Mutations in a minibinder against a halobacterial thioesterase

The target is an HGG motif-containing thioesterase from Halobacteria, or possibly one domain of it: MTEFTDDVRDLIQYHIEEEHGYLSWLGVSVEEFTRDTVTMSVPYDEKLTNTTSPPTMHGGIAATLADTAGGVALRPSLSDPVGGGVATINLNVNYLQRASGDLTARAEVVRAGNSVGVSEVYVESETPDGAVEPVAVVTGAYRLFQD

The starting binder has 94 residues: SKEEREIGKAQALSYLRPAKAILAHAKKNPDDADVLKTAKEQIVGNWQLVKDIAKAYGKEMTDDEKKTFDDYFKQFEELDKQIDKLLAENAAKN

Co-folded model of the target and the binder:
């Protein structure tokens, strides 16, 4: 079992922010990453918005961020946090309101079993004037590949 | 199995706690009928997911598991009561 050290955390963060084709393209940043929690963000960008007036971040971006954060939060529990696999089984997304600005997802581990993990994720948006908008509350279940 | 029941309990808790956040959002928007209606549907939906988990346990549920799910159901009943109150108060204003 590989211990969840600062170096391991930094490697996982580097992969997400710099090497992952999809997540790095979205502009995902890892803001905080502890053994049981992770906070991730995606900046507001017109490429990621709906056709609404005014434009808002697409709900699918919030779901993507929540899915990713929920899964990454489980990595410290794996025997190999860097090399182990995490794959989504299901995601329950409850949208609260539209997102006017940057998205931030805060994920907490509910249970990290041997083969299945469960996370909760809370997604918020910060408007340019500093107001916080709750965007979604999310539950995810993930298959864990350990060996 | 024991692991499957532990996962089911964790999933049930993970539907209940977000439902509390849903109600909290509704309480901050008591005059927005669309927010209140959506919150009601979301609370009922999350509650149904917990009912489905309990049903899957069936006759294999231990006494402790029964107590856990009974507690969760009581908490959902309270959330449902509170959102219904918000909906009724909003309807009375119109």
């Amino acid at each position: 079992m590989t211990e969840f050290t600062d170096d391991v955390r930094d490697l996982i963060q580097y992969h997400i922010e710099e090497e992952h084709g999809y997540l790095s393209w979205l502009g995902v940043s890892v803001e905080e990453f502890t053994r049981d929690t992770v906070t991730m963000s995606v900046p507001y960008d017109e490429k990621l918005t709906n056709t609404t007036s005014p434009p808002t971040m697409h709900g699918g971006i919030a779901a993507t961020l929540a899915d990713t954060a929920g899964g990454v939060a489980l990595r410290p529990s794996l025997s190999d946090p860097v090399g182990g696999g995490v794959a989504t089984i299901n995601l329950n997304v409850n949208y609260l309101q539209r997102a006017s600005g940057d998205l931030t997802a805060r994920a907490e581990v509910v249970r990290a079993g041997n083969s299945v993990g469960v996370s909760e994720v809370y997604v918020e948006s910060e408007t340019p004037d500093g107001a916080v908008e709750p965007v979604a509350v999310v539950t995810g279940a993930y298959r864990l590949f350990q060996d | 199995s024991k692991e499957e029941r532990e996962i089911g309990k964790a999933q049930a808790l993970s539907y209940l706690r977000p439902a509390k956040a849903i109600l909290a959002h509704a309480k901050k928007n008591p005059d927005d009928a669309d927010v209140l209606k959506t919150a009601k549907e979301q609370i009922v939906g999350n509650w149904q997911l917990v009912k489905d988990i309990a049903k899957a346990y069936g006759k294999e549920m231990t006494d402790d598991e029964k107590k856990t799910f009974d507690d969760y159901f009581k908490q959902f009943e309270e959330l449902d009561k509170q959102i219904d109150k918000l909906l009724a108060e909003n309807a009375a204003k119109n």

All structures and binding effects described here are computed rather than measured.

The first variant, Q11→L in the binder's first helix, is probably a better binder than the starting design. Both side chains rest against target V118, so the likely benefit is a better chemical match, with a hydrocarbon replacing a polar amide beside a valine. This variant becomes the template, the best design so far, on which the next mutation is made.

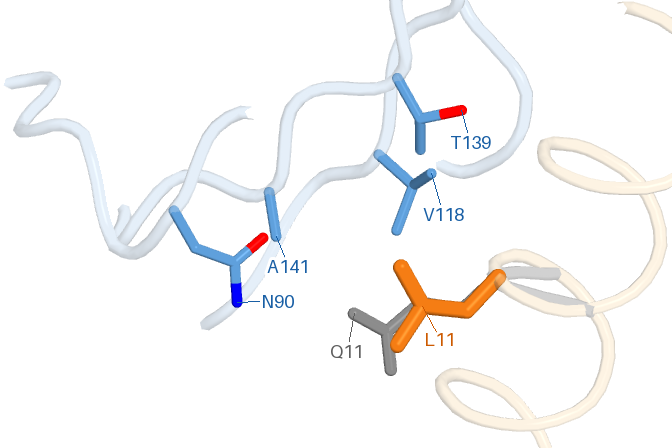
Binder Q11→L with target N90, V118, T139 and A141, showing the old side chain in gray, the new one in orange and target residues in blue. These views use one predicted model apiece and draw its polar contacts as dashes; a bond that most other predictions lack is treated as absent in the text.

For Q42→M, in the second helix, the predicted binding outlook is strongly negative. In the template, glutamine lies against target N94 and hydrogen-bonds to the backbone of target Y95. Methionine has similar reach but lacks the amide, which may be why the variant has no reliable pose. Q42 stays.

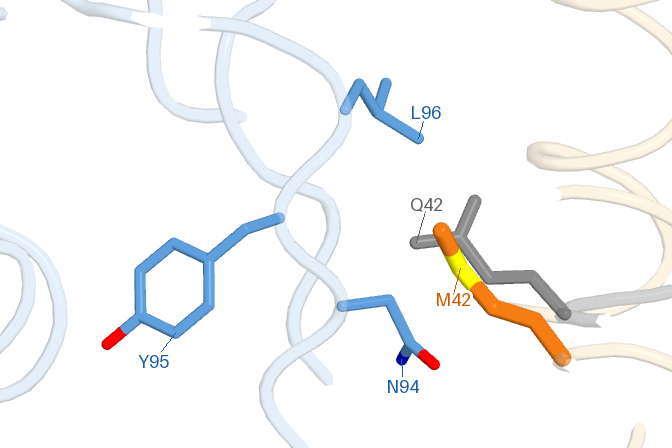
Binder Q42→M with target N94, Y95 and L96.

Between R17→M and the template, the predicted advantage goes to the template by a wide margin. The first-helix arginine lies against target E120 and forms a salt bridge with it. Methionine cannot pair with that carboxylate, a plausible reason why its complex cannot be modelled with confidence.

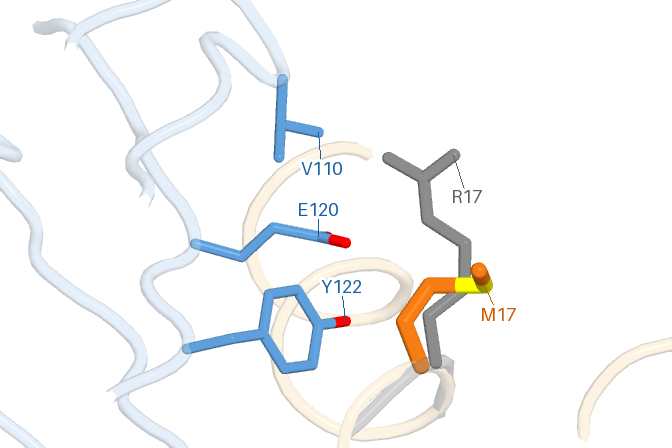
Binder R17→M, laid onto the template's pose, with target V110, E120 and Y122.

The computed affinity of the N46→G variant comes out far behind the template's. From the second helix, asparagine hydrogen-bonds to target N92 and N94. Glycine removes the side chain that makes these bonds and may also loosen the helix, and the binder's placement becomes uncertain.

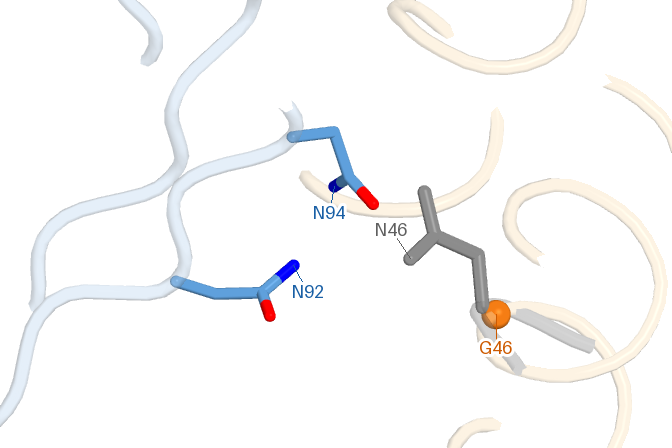
Binder N46→G, laid onto the template's pose, with target N92 and N94.

With L11→R, modelled binding moves sharply downward from the template, and no dependable pose emerges. Arginine would bring a long, charged side chain to where leucine meets target V118. Taken with the glutamine result, this suggests that the spot prefers a nonpolar partner, and L11 is kept.

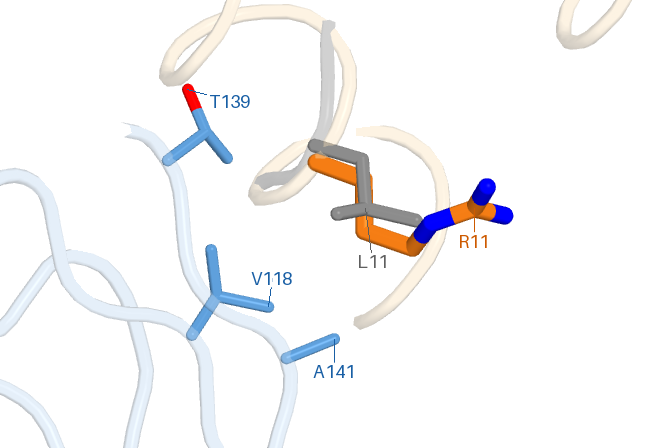
Binder L11→R, superimposed on the template's pose, with target V118, T139 and A141.

N46→M is a probable large impairment on this target, again leaving the binding mode unresolved. Unlike glycine, methionine has bulk and suits a helix, but it cannot reproduce the hydrogen bonds to target N92 and N94 either. The missing amide is the simplest explanation for both results.

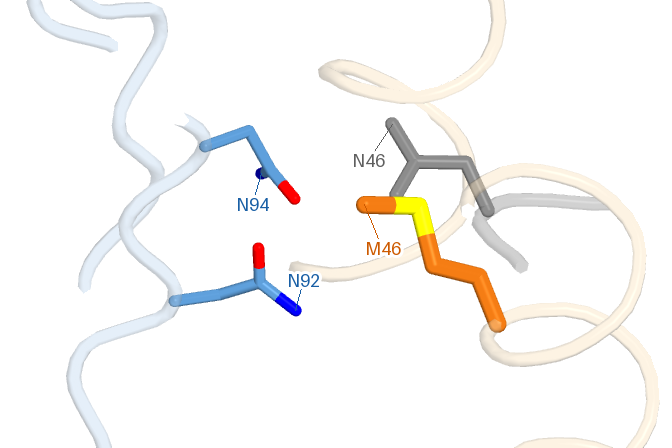
Binder N46→M with target N92 and N94.

S14→P probably makes a much worse binder than the template. Serine sits against target T139, with a backbone hydrogen bond between them, whereas the proline variant cannot be placed reliably. Proline lacks a backbone NH and tends to kink helices, so it may distort the middle of the first helix.

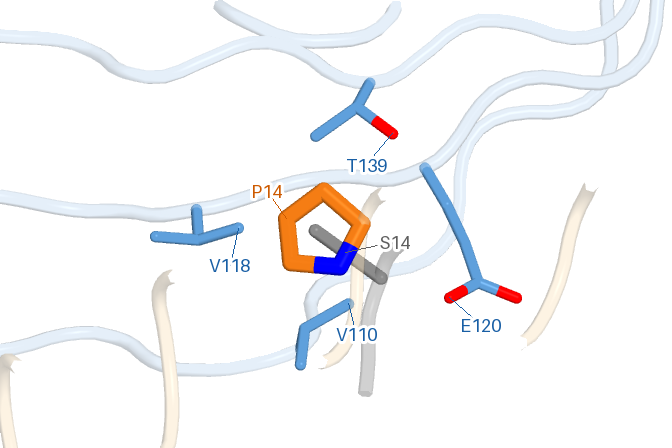
Binder S14→P, laid onto the template's pose, with target V110, V118, E120 and T139.

The binding outlook for Q42→N is likely to be far poorer than the template's. Asparagine keeps the amide but is one carbon shorter: it loses the bond to the target Y95 backbone and only grazes target N94. The binder shifts, so that its E3, I7 and L11 meet target R143, I89 and N90 respectively, while its E6 and A10 leave target R111 and E3 releases target S115. Together with Q42→M, this implies that position 42 needs both the amide and the reach.

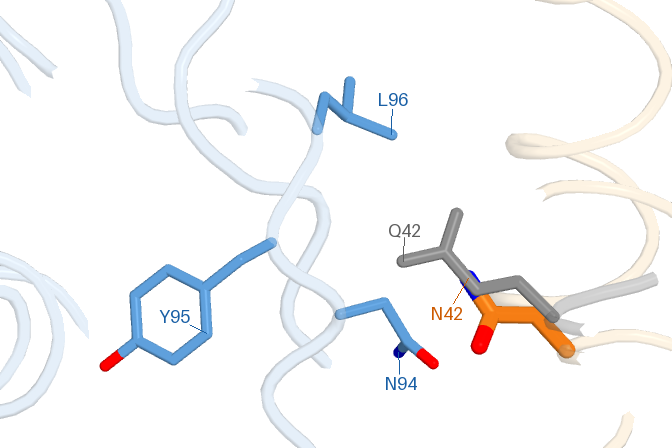
Binder Q42→N with target N94, Y95 and L96.

E6→D against the template is roughly a tie in predicted binding. Glutamate, early in the first helix, leans on target R111, which the shorter aspartate hardly reaches. Elsewhere, binder H25 gains contact with target Q97 and binder E3 loses its hydrogen bond to target S115. These changes may be minor or may cancel, and the template keeps E6.

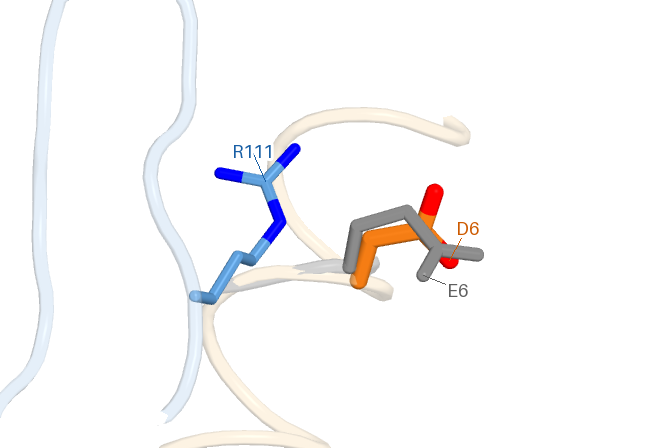
Binder E6→D with target R111.

The expected affinity of the E3→Y variant falls far short of the template's, and its pose is uncertain. Glutamate, near the binder's N-terminus, hydrogen-bonds to the backbone and side chain of target S115. Since E6→D loses an S115 bond at no evident cost, the trouble may lie more in the bulky ring or the lost charge.

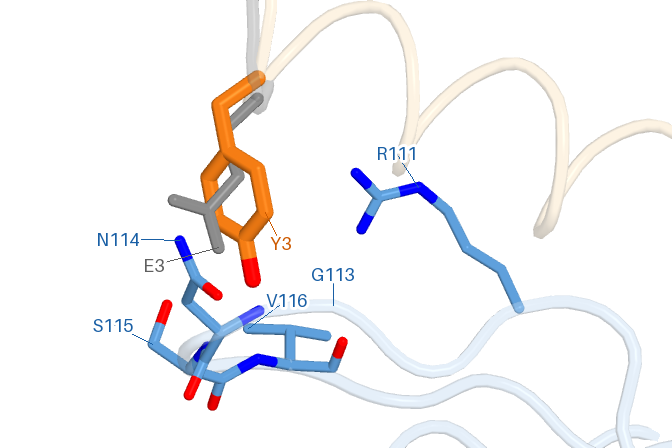
Binder E3→Y, superimposed on the template's pose, with target R111, G113, N114, S115 and V116.

After Y15→F, modelled binding moves downward relative to the template. Tyrosine, in the first helix, lies against target N92 and T139, while phenylalanine lies against N90 and N92 in a shifted pose. Binder E3, I7 and L11 pick up the same new partners as with Q42→N, and binder E3, E6 and I7 give up target S115, R111 and V116 respectively. The hydroxyl may help hold the helix in register on this polar patch, although no specific hydrogen bond accounts for it.

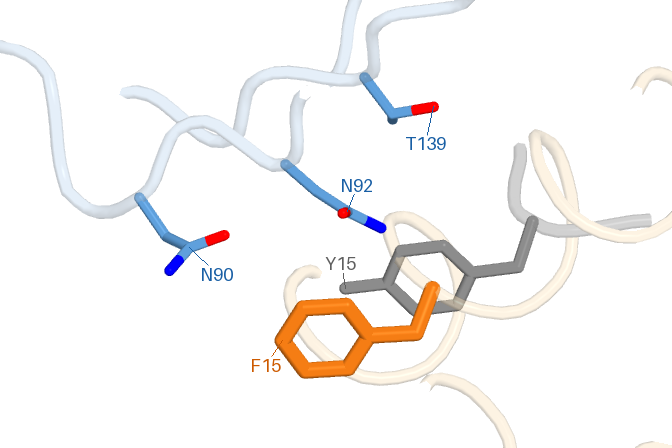
Binder Y15→F with target N90, N92 and T139.

G58→E, in a binder loop, is a probable improvement in binding. Neither residue makes steady contact with the target, and the one interface change is the loss of the hydrogen bond from binder E3 to target S115. The contacts do not explain the gain. E58 joins L11 in the template.

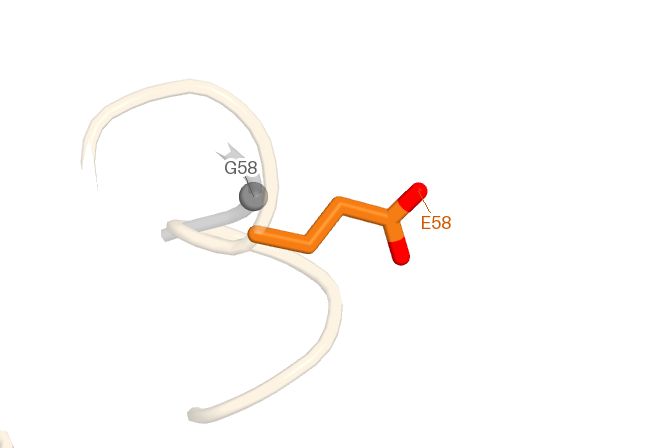
Binder G58→E, with no target residue close enough to be drawn.

A10→E probably gives a much worse binder than this new template. Alanine, in the first helix, fits against target R111 and V118. Glutamate keeps R111 but trades V118 for V110, and binder Q42 no longer rests on target N94. No salt bridge appears despite the nearby arginine, so the likely cost is crowding a charged group into a small, partly hydrophobic space.

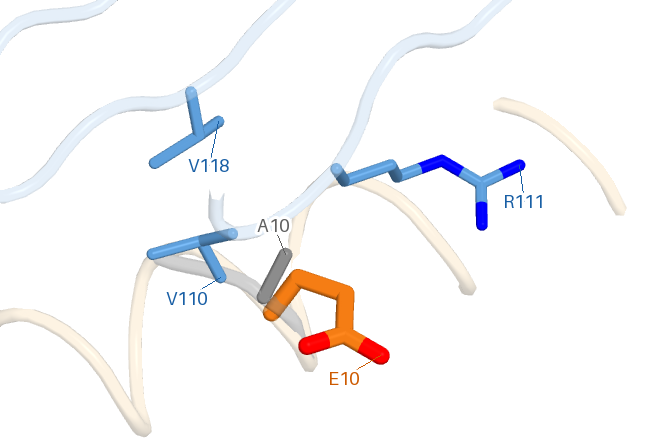
Binder A10→E with target V110, R111 and V118.

For S14→H, the computed outlook is strongly negative against the template. Serine's close fit with target T139 gives way to a complex with no trustworthy pose. The imidazole ring may be too large for the gap, and the proline and histidine results both fit a need for a small residue in a regular helix.

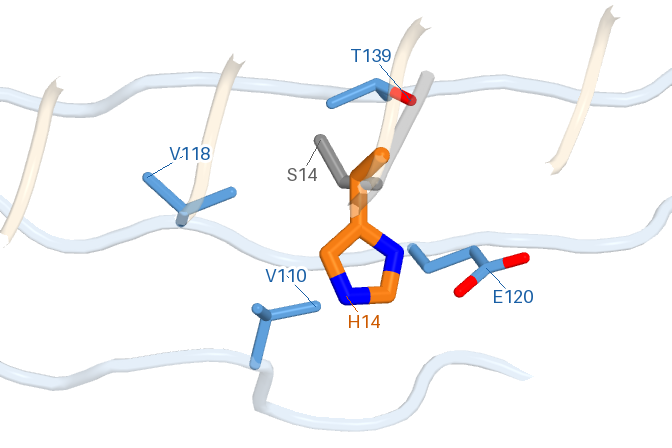
Binder S14→H, laid onto the template's pose, with target V110, V118, E120 and T139.

Between P18→M and the template, the predicted advantage goes to the variant by a wide margin. Proline touches only target V137, whereas methionine spreads across target E120, Y122, V137 and V138. Binder S14 exchanges its backbone hydrogen bond for side-chain bonds to target E120 and T139, and binder I7 gains target R111. Binder Q42 loses its packing on target N94, so that loss alone is unlikely to explain A10→E. Fuller coverage of the target's strands and a first helix freed of proline may both contribute. M18 enters the template.

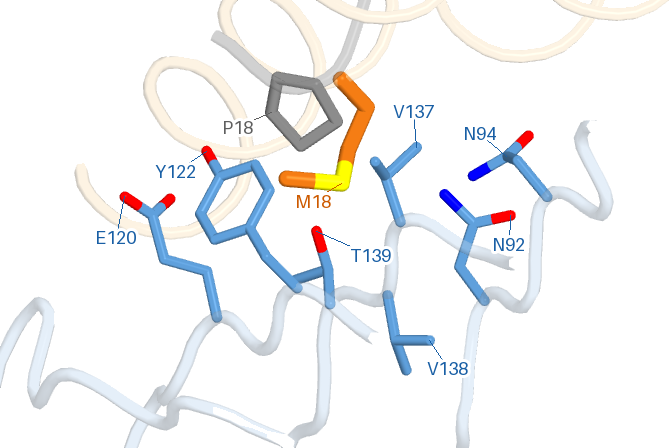
Binder P18→M with target N92, N94, E120, Y122, V137, V138 and T139.

The predicted affinity of the E6→Q variant comes out about even with the template's. Glutamate here forms a salt bridge with target R111, and glutamine keeps the contact without the charge pairing. As the aspartate variant also suggests, this interaction seems to add little. E6 is retained.

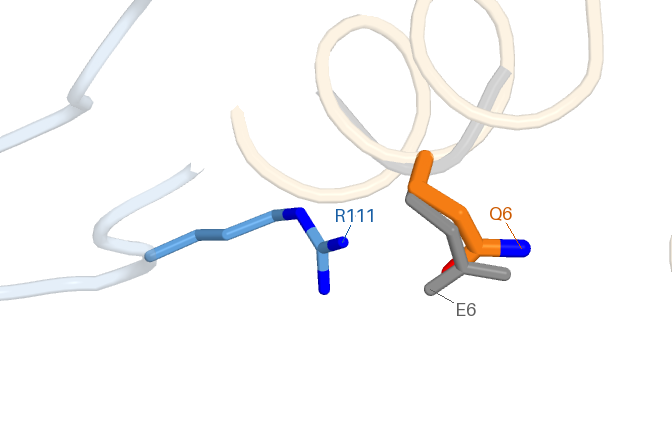
Binder E6→Q with target R111.

The best design overall carries Q11→L, G58→E and P18→M. Its interface is modelled with confidence, and it is predicted to bind far better than the starting design: SKEEREIGKALALSYLRMAKAILAHAKKNPDDADVLKTAKEQIVGNWQLVKDIAKAYEKEMTDDEKKTFDDYFKQFEELDKQIDKLLAENAAKN

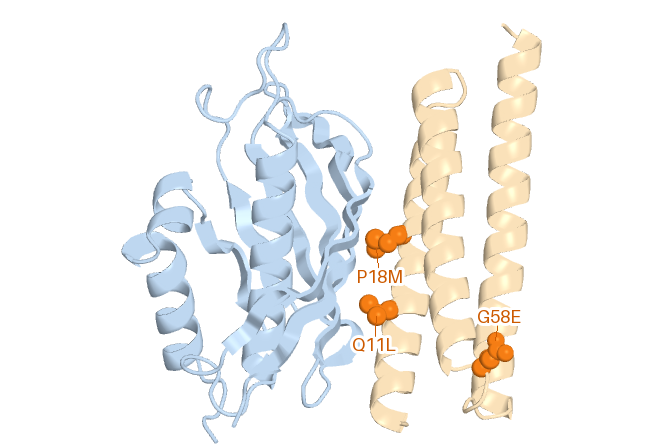
The final complex, with the target in pale blue, the binder in pale orange and the side chains of L11, M18 and E58 as orange spheres.

The predictions favor a binder whose first helix lays nonpolar side chains across the target's strands. Binder L11 covers target V118, and binder M18, the largest gain, spans target E120, Y122, V137 and V138. Binder I7 and I22 extend this surface to target V116 and V137, and binder H25 meets the target loop at L96 and Q97, though these three positions are untested. Binder positions 10 and 14 appear to need small residues, with alanine against target R111 and V118 and serine bonding to target E120 and T139.

Around that core, the predictions favor precisely matched polar groups: binder R17 paired with target E120, binder Y15 against target N92 and T139, and two second-helix amides, Q42 reaching the backbone of target Y95 and N46 bonding to target N92 and N94. Binder E3, which finishes bonded to the backbone of target N114, is best kept. Position 6 tolerates aspartate or glutamine, and E58 is favored for no evident interface reason. The changes to avoid in the binder are glutamate at 10, arginine at 11, proline or histidine at 14, tyrosine at 3, a shorter side chain at 42, and removal of the polar group at 15, 17, 42 or 46.